The target is a type II toxin-antitoxin system RelE/ParE family toxin from Xanthobacter.

Target sequence: MSFRLRATARRNIETIDAYLRAESPAAAVRTASRFLSTFERLSLFPYSGEPSSRPGVRVTAVPGTRYIVTYRVLPTRDVEVIAVIHSAQNRKT

Starting nanobody, numbered sequentially along the chain: QVQLQESGGGLVQAGGSLRLSCAASGSTFSLYLMGWYRQAPGKLRELVAAITTDGEPLYADSVKGRFTISRDNAKNTVYLQMNSLKAEDTAVYYCNAQRTLYGLSYDYWGQGTQVTVSS

The two are predicted to dock like this:
């Protein structure tokens, strides 16, 4: 089992990385490592995130950051990462 | 590319402890999701524990609280400390190294080490 990033998620990560590198290169590296660790966890435990209000879409926090990941489990049991967003941009409401 | 060598398997009594080691050679060890899988006769291979590139340990429910995974990137080694062993832990244990980047997947296996838990 593995993970892949939808184009939107890839763009989210790139934007976050650029923002953090301007503020603190160390924070950018740490955050990128936290994203990767989260995707690795999802690849091994696809159902470890919570169901969302959108059918088939799950969510999980990125530990040590204010970001959340939205994703789905494909029929192959691979994970597709849909978006990486700041928790303050909550879409639940 | 990456070669994995397990060690530390053997016969141990129920309730006992054993520590498995997996030495990696070749590519940079720190870039890999490292894991331990096991396979008992007549069963599918199953994940036991994994440790992410950022050092986050992950466990199958069946081993939580009994097994501890750790990694030493300086020594290119991953460890599995197995405590409170049970007969159902009897299996061949395999070290695994995985790396997934956009569109690329690397997956390497050791040859396995036998763990036998007797009463």
């Amino acid at each position: 089992m593995s993970f892949r990033l939808r184009a939107t998620a890839r763009r989210n990560i790139e934007t976050i990385d650029a923002y953090l590198r301007a503020e603190s290169p160390a924070a950018a590296v740490r955050t990128a490592s936290r994203f990767l660790s989260t995707f690795e966890r999802l690849s091994l435990f696809p159902y470890s995130g919570e169901p969302s209000s959108r059918p088939g879409v799950r969510v999980t926090a990125v530990p040590g950051t204010r970001y959340i990941v939205t994703y789905r489990v494909l029929p192959t049991r691979d994970v597709e990462v849909i978006a990486v967003i700041h928790s303050a941009q909550n879409r639940k409401t | 590319q990456v070669q994995l060598q397990e060690s530390g398997g053997g016969l141990v009594q129920a309730g006992g402890s054993l520590r498995l080691s997996c030495a990696a050679s070749g590519s940079t060890f720190s870039l890999y999701l490292m894991g331990w899988y096991r396979q008992a006769p007549g069963k599918l291979r199953e994940l036991v524990a994994a440790i992410t590139t950022d050092g986050e340990p992950l466990y199958a429910d069946s081993v939580k609280g009994r097994f501890t995974i750790s990694r030493d990137n300086a020594k290119n080694t991953v460890y599995l400390q197995m405590n409170s062993l049970k007969a159902e832990d009897t299996a061949v244990y395999y070290c695994n190294a995985q790396r997934t980047l956009y569109g690329l997947s690397y997956d390497y296996w050791g040859q396995g080490t036998q763990v036998t838990v007797s009463s």

All structures and the direction of every change in binding are computational predictions, unconfirmed by experiment.

## Mutant 1: position 54

The binder's CDR2 receives a swap of D to T at position 54, and predicted affinity decreases. In the starting design, which is the first template, D54 rests against target S33 and forms a salt bridge with target R34. The mutant cannot be placed reliably on the target, so its contacts are unknown. Threonine removes the charge and adds a branch beside the backbone, either of which might matter.

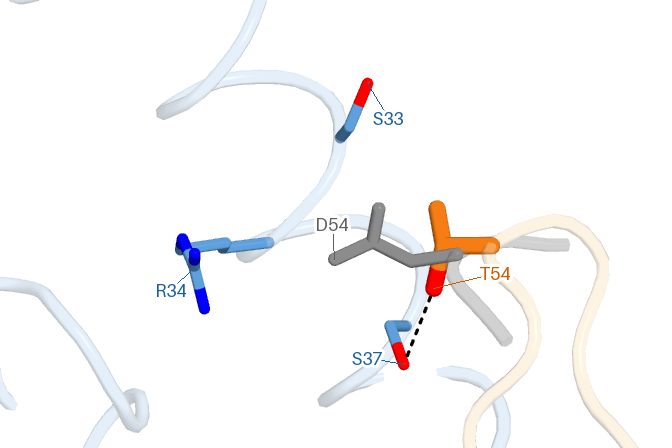
D to T at position 54, with the old side chain in gray, the new one in orange and target S33, R34 and S37 in blue. Only one of the repeated predictions is pictured each time, with dashes for its possible hydrogen bonds; the text goes by what most predictions agree on, which may be fewer bonds.

## Mutant 2: position 54

With D to N at position 54, the binder is predicted to bind more tightly. N54 gives up the salt bridge to target R34, but hydrogen-bonds to target S33 and lies against both S33 and S37. Asparagine is about the size of aspartate and can donate as well as accept hydrogen bonds, which may suit these serines better than a charge does. This mutant becomes the template.

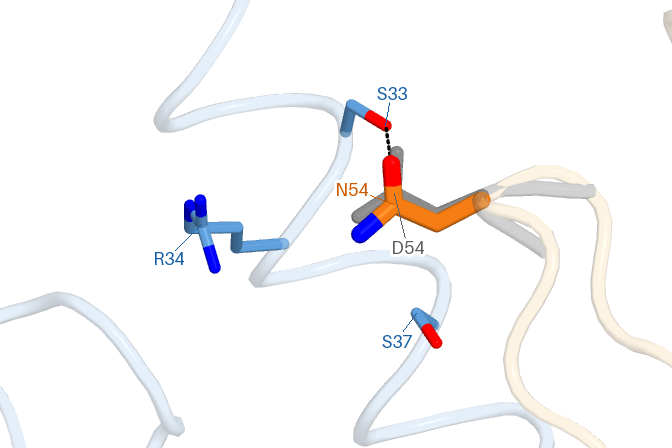
D to N at position 54, beside target S33, R34 and S37.

## Mutant 3: position 53

Swapping T to Y at position 53 makes the modelled interface deteriorate sharply. In the template, CDR2 residue T53 sits against target E40 and hydrogen-bonds to it through both backbone and side chain. No dependable pose emerges for the mutant. Tyrosine keeps a hydroxyl but carries it at the far end of a ring, probably too distant to reproduce that arrangement.

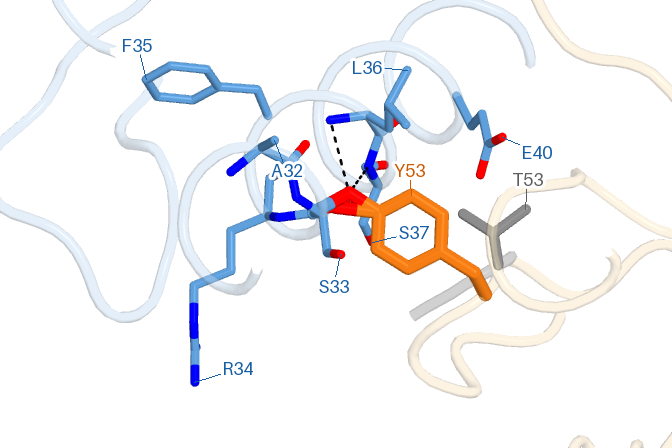
T to Y at position 53, with target residues including L36, S37 and E40.

## Mutant 4: positions 33 and 53

This mutant combines L to I at position 33 with T to S at position 53, and predicted affinity decreases greatly. The template's L33, in CDR1, touches target E40 and L44, so both swaps alter residues that meet E40. Isoleucine moves a branch toward the backbone, while serine removes a methyl group. The mutant's placement is uncertain, and this comparison cannot assign the loss to either swap.

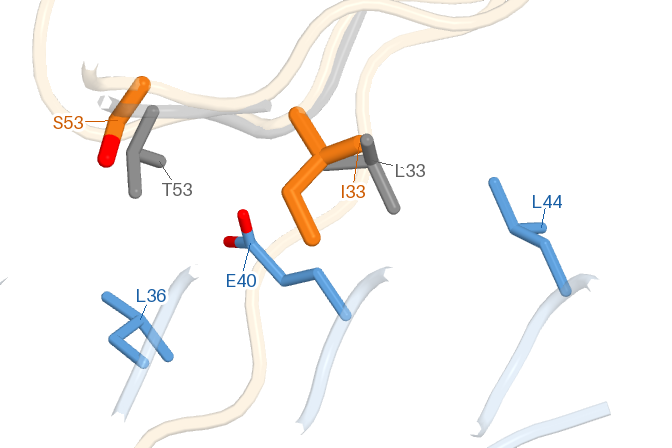
L to I at position 33 and T to S at position 53, overlaid on the template's pose near target L36, E40 and L44.

## Mutant 5: positions 53 and 100

Given T to K at position 53 and T to Y at position 100, the binder is predicted to bind far more weakly. Lysine might seem a natural partner for target E40, but it replaces the short hydroxyl side chain already bonded there. In CDR3, tyrosine adds bulk where T100 meets target F3. Either could disturb the fit, and there is no trustworthy structure to distinguish them.

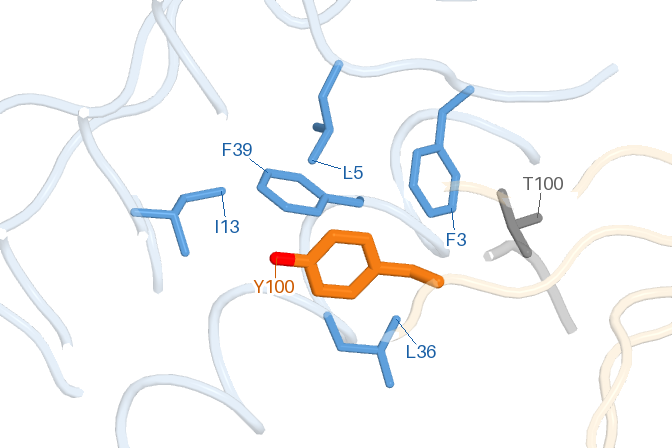
T to Y at position 100, among target F3, L5, I13, L36 and F39.

## Mutant 6: position 52

After a swap of T to Y at position 52, predicted affinity decreases steeply. Binder T52 hydrogen-bonds to target S37 and nestles against S37 and E40 on the target's helix. The contacts of Y52 cannot be established, but a large ring plausibly prevents CDR2 from approaching the helix so closely.

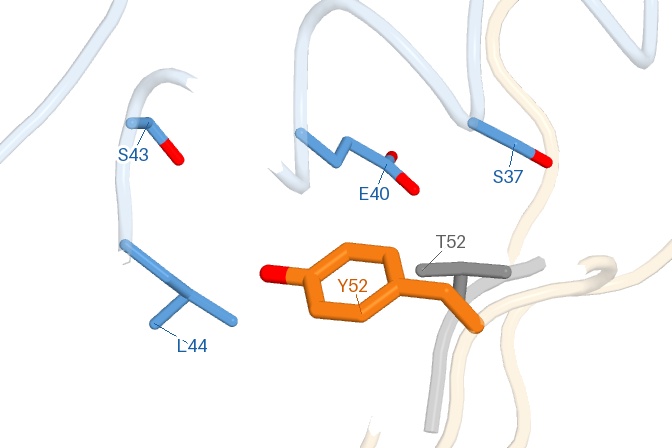
T to Y at position 52, near target S37, E40, S43 and L44.

## Mutant 7: position 54

The swap is N to Y at position 54, and the modelled interface deteriorates severely. It removes the amide that bonds to target S33 and touches S37, and leaves no well-defined binding mode. Together with the threonine result, this suggests that the position has little room for bulk or for branching near the backbone.

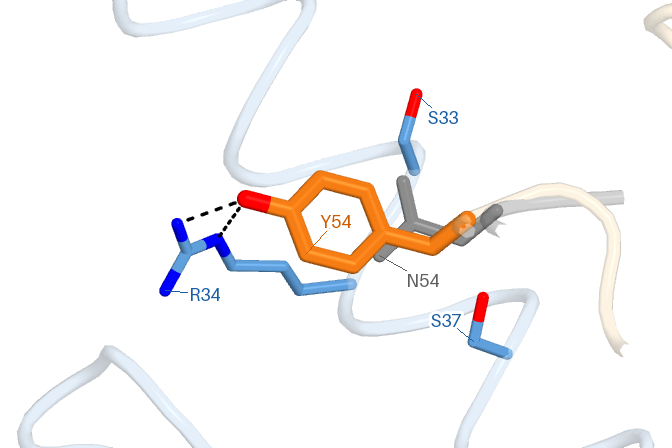
N to Y at position 54, alongside target S33, R34 and S37.

## Mutant 8: positions 58 and 98

Pairing L to W at position 58 with Q to W at position 98 produces a large decrease in predicted affinity. In the template, L58 lies against target R41 and F45, whereas Q98 in CDR3 only grazes target M1. Tryptophan may be too large at either site, but the swaps come together and the pose is unreliable, so the cause remains open.

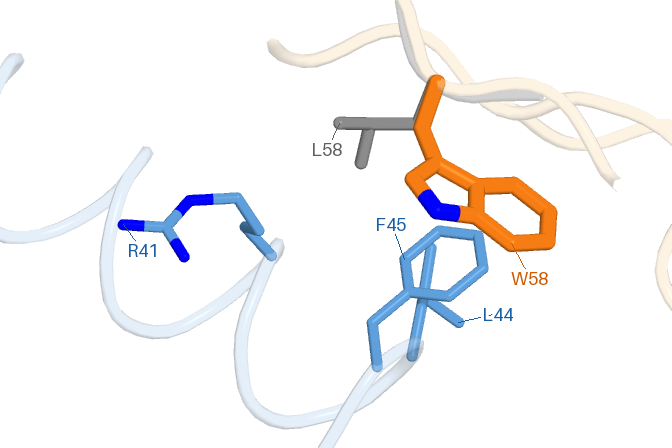
L to W at position 58, superimposed on the template's pose beside target R41, L44 and F45.

## Mutant 9: position 58

A single swap, L to Y at position 58, gives a binder predicted to bind much more weakly. An aromatic ring could in principle stack with target R41 or F45, yet no convincing complex is obtained. The smaller, nonpolar leucine presumably fits against these two side chains in a way that a flat phenol ring cannot.

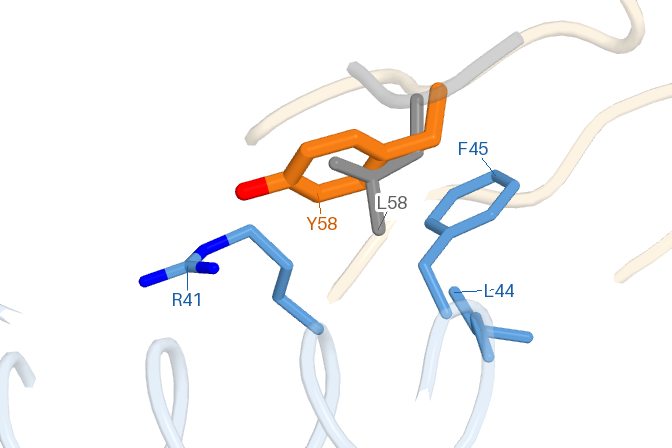
L to Y at position 58, facing target R41, L44 and F45.

## Mutant 10: position 54

With N to G at position 54, the modelled interface improves. The asparagine's contacts with target S33 disappear, and the backbone of G54 now hydrogen-bonds to target S37, while binder E56 loses its own bond to that serine. Glycine allows backbone angles that are difficult for most residues, so it may let the loop settle against the helix. Asparagine shares some of that freedom, which would fit its advantage over aspartate, threonine and tyrosine. G54 is carried forward in the new template.

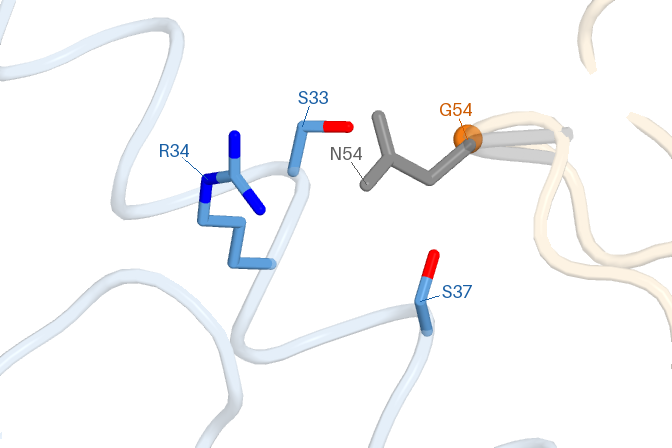
N to G at position 54, next to target S33, R34 and S37.

## Mutant 11: position 33

On swapping L to R at position 33, predicted affinity decreases drastically. Binder L33 contacts both the acidic E40 and the hydrophobic L44 of the target. Arginine offers a possible salt bridge to E40, but no reliable pose supports one. A long, charged side chain is probably a poor substitute for leucine's compact packing.

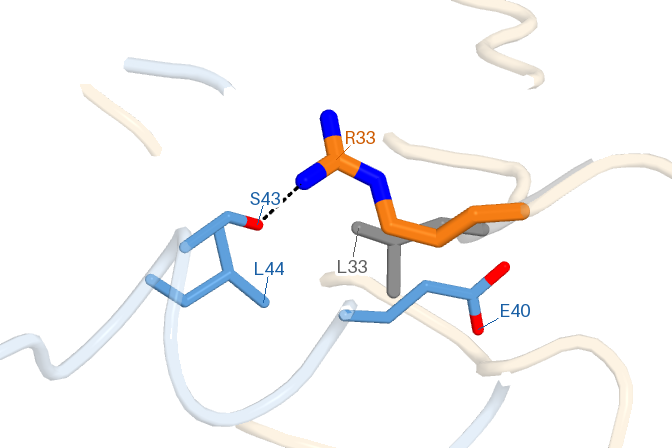
L to R at position 33, with target E40, S43 and L44.

## Mutant 12: position 104

Changing L to I at position 104 leaves predicted affinity essentially unchanged. Neither side chain makes a consistent target contact from this CDR3 position, which may explain the indifference. Nearby, binder Y102 loses its contacts with target L5 and R10 at no evident cost. The template keeps L104.

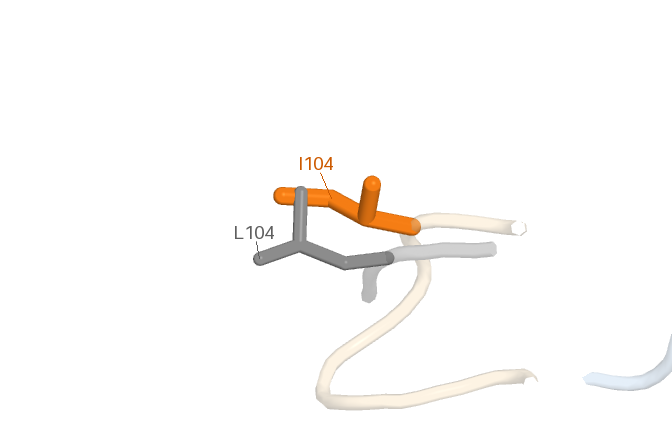
L to I at position 104, with no target residue near enough to be shown.

## Mutant 13: positions 33 and 102

When L to V at position 33 accompanies Y to F at position 102, the modelled interface deteriorates greatly. Valine has less reach toward target E40 and L44, and phenylalanine removes the hydroxyl from a ring that lies against target L5 and R10. The new contacts are undetermined. Because mutant 12 tolerates losing the Y102 contacts, position 33 is the likelier cause, although neither swap is tested alone.

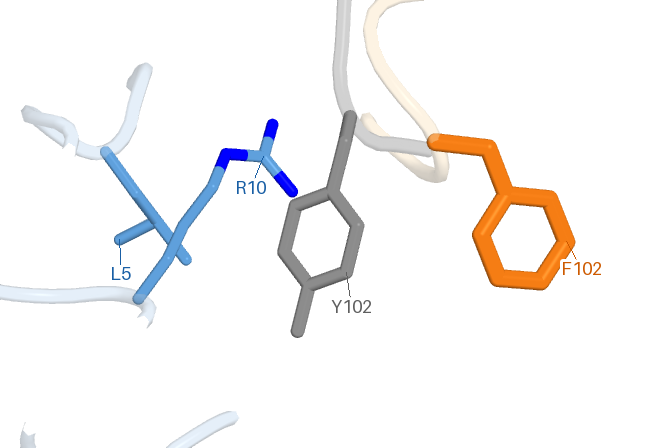
Y to F at position 102, placed on the template's pose near target L5 and R10.

## Mutant 14: positions 53 and 98

This mutant combines T to S at position 53 with Q to R at position 98, and predicted affinity increases. S53 retains both hydrogen bonds to target E40, though not the packing against L36 and E40 that T53 provides in the template. Where Q98 only brushes target M1, the longer R98 hydrogen-bonds to its backbone. Binder Y102 also loses contact with target R10.

The added bond is a plausible source of the gain, but the two contributions cannot be separated. Serine, also present in mutant 4, is evidently acceptable in this setting. Both swaps enter the template.

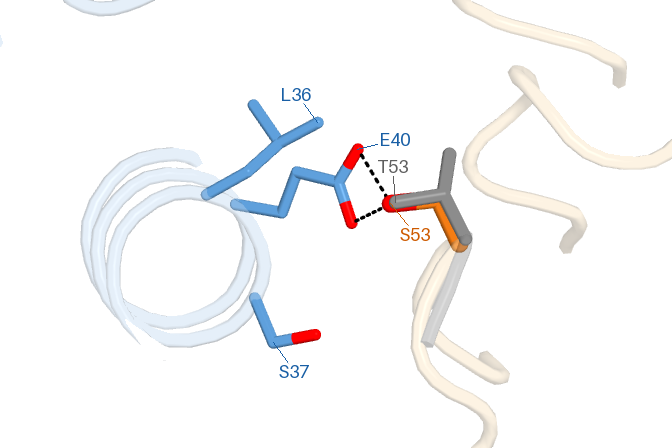
T to S at position 53, beside target L36, S37 and E40.

## Mutant 15: position 58

With L to F at position 58, the nanobody is predicted to bind far more weakly. F58 still meets target R41 and F45, but the binder's framework residue L47 loses its contact with target L44. The ring may hold the neighboring surfaces apart. Since phenylalanine fares badly as tyrosine does, size or shape is a likelier problem than the hydroxyl.

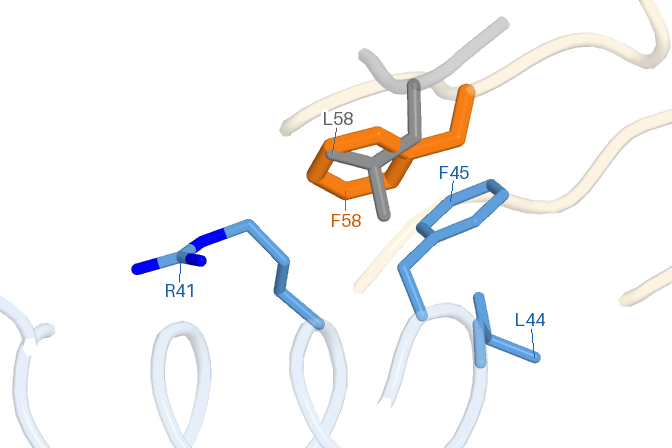
L to F at position 58, with target R41, L44 and F45.

## Mutant 16: position 33

The swap of L to I at position 33, now made alone, causes a large decrease in predicted affinity. I33 touches target E40 but no longer reaches L44. Contacts also shift in CDR3: T100 gains one with target S2 and G103 forms a backbone-to-backbone hydrogen bond with target F3, while R98 loses its bond to M1. The gains apparently fail to offset the losses, and isoleucine may likewise account for the result of mutant 4.

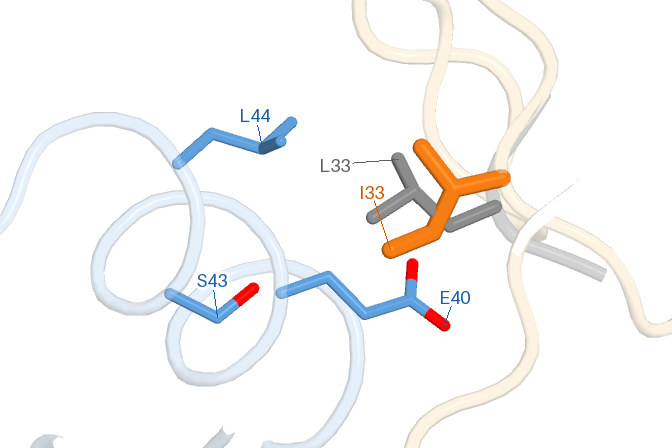
L to I at position 33, near target E40, S43 and L44.

## The final design and the target's preferences

The best design is mutant 14, which carries T to S at position 53, D to G at position 54 and Q to R at position 98. It is predicted to bind far more tightly than the starting nanobody, with moderate confidence in the modelled interface.

Final sequence: QVQLQESGGGLVQAGGSLRLSCAASGSTFSLYLMGWYRQAPGKLRELVAAITSGGEPLYADSVKGRFTISRDNAKNTVYLQMNSLKAEDTAVYYCNARRTLYGLSYDYWGQGTQVTVSS

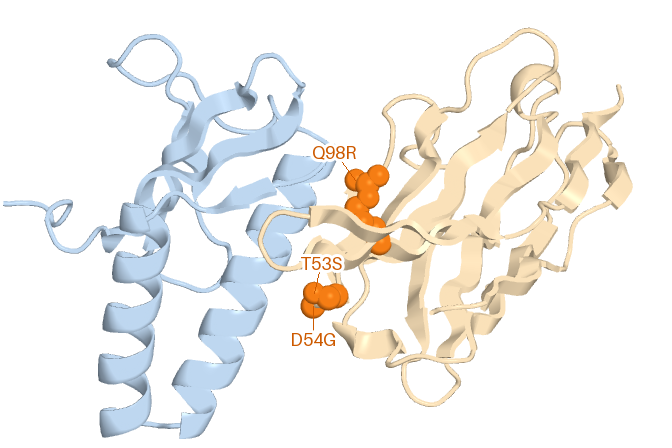
The whole final complex, with the target in pale blue, the binder in pale orange and side chains that differ from the start as orange spheres.

The predictions favor small CDR2 residues against the polar stretch of the target's helix. Binder T52 and the G54 backbone hydrogen-bond to target S37, and a short hydroxyl side chain at position 53 engages target E40. Tyrosine is strongly disfavored at all three positions, and the salt bridge to target R34 appears dispensable.

Around target L44 and F45, the favored surface is aliphatic, formed by binder L33, L58 and the unvaried L47. Isoleucine or arginine at position 33 and aromatic rings at position 58 are best avoided. At the target's N terminus, the best model has binder T100 against F3 and R98 bonded to the M1 backbone, although arginine's benefit is seen only alongside S53. Overall, the predictions favor compact hydrogen-bonding residues and closely fitted leucines over added bulk.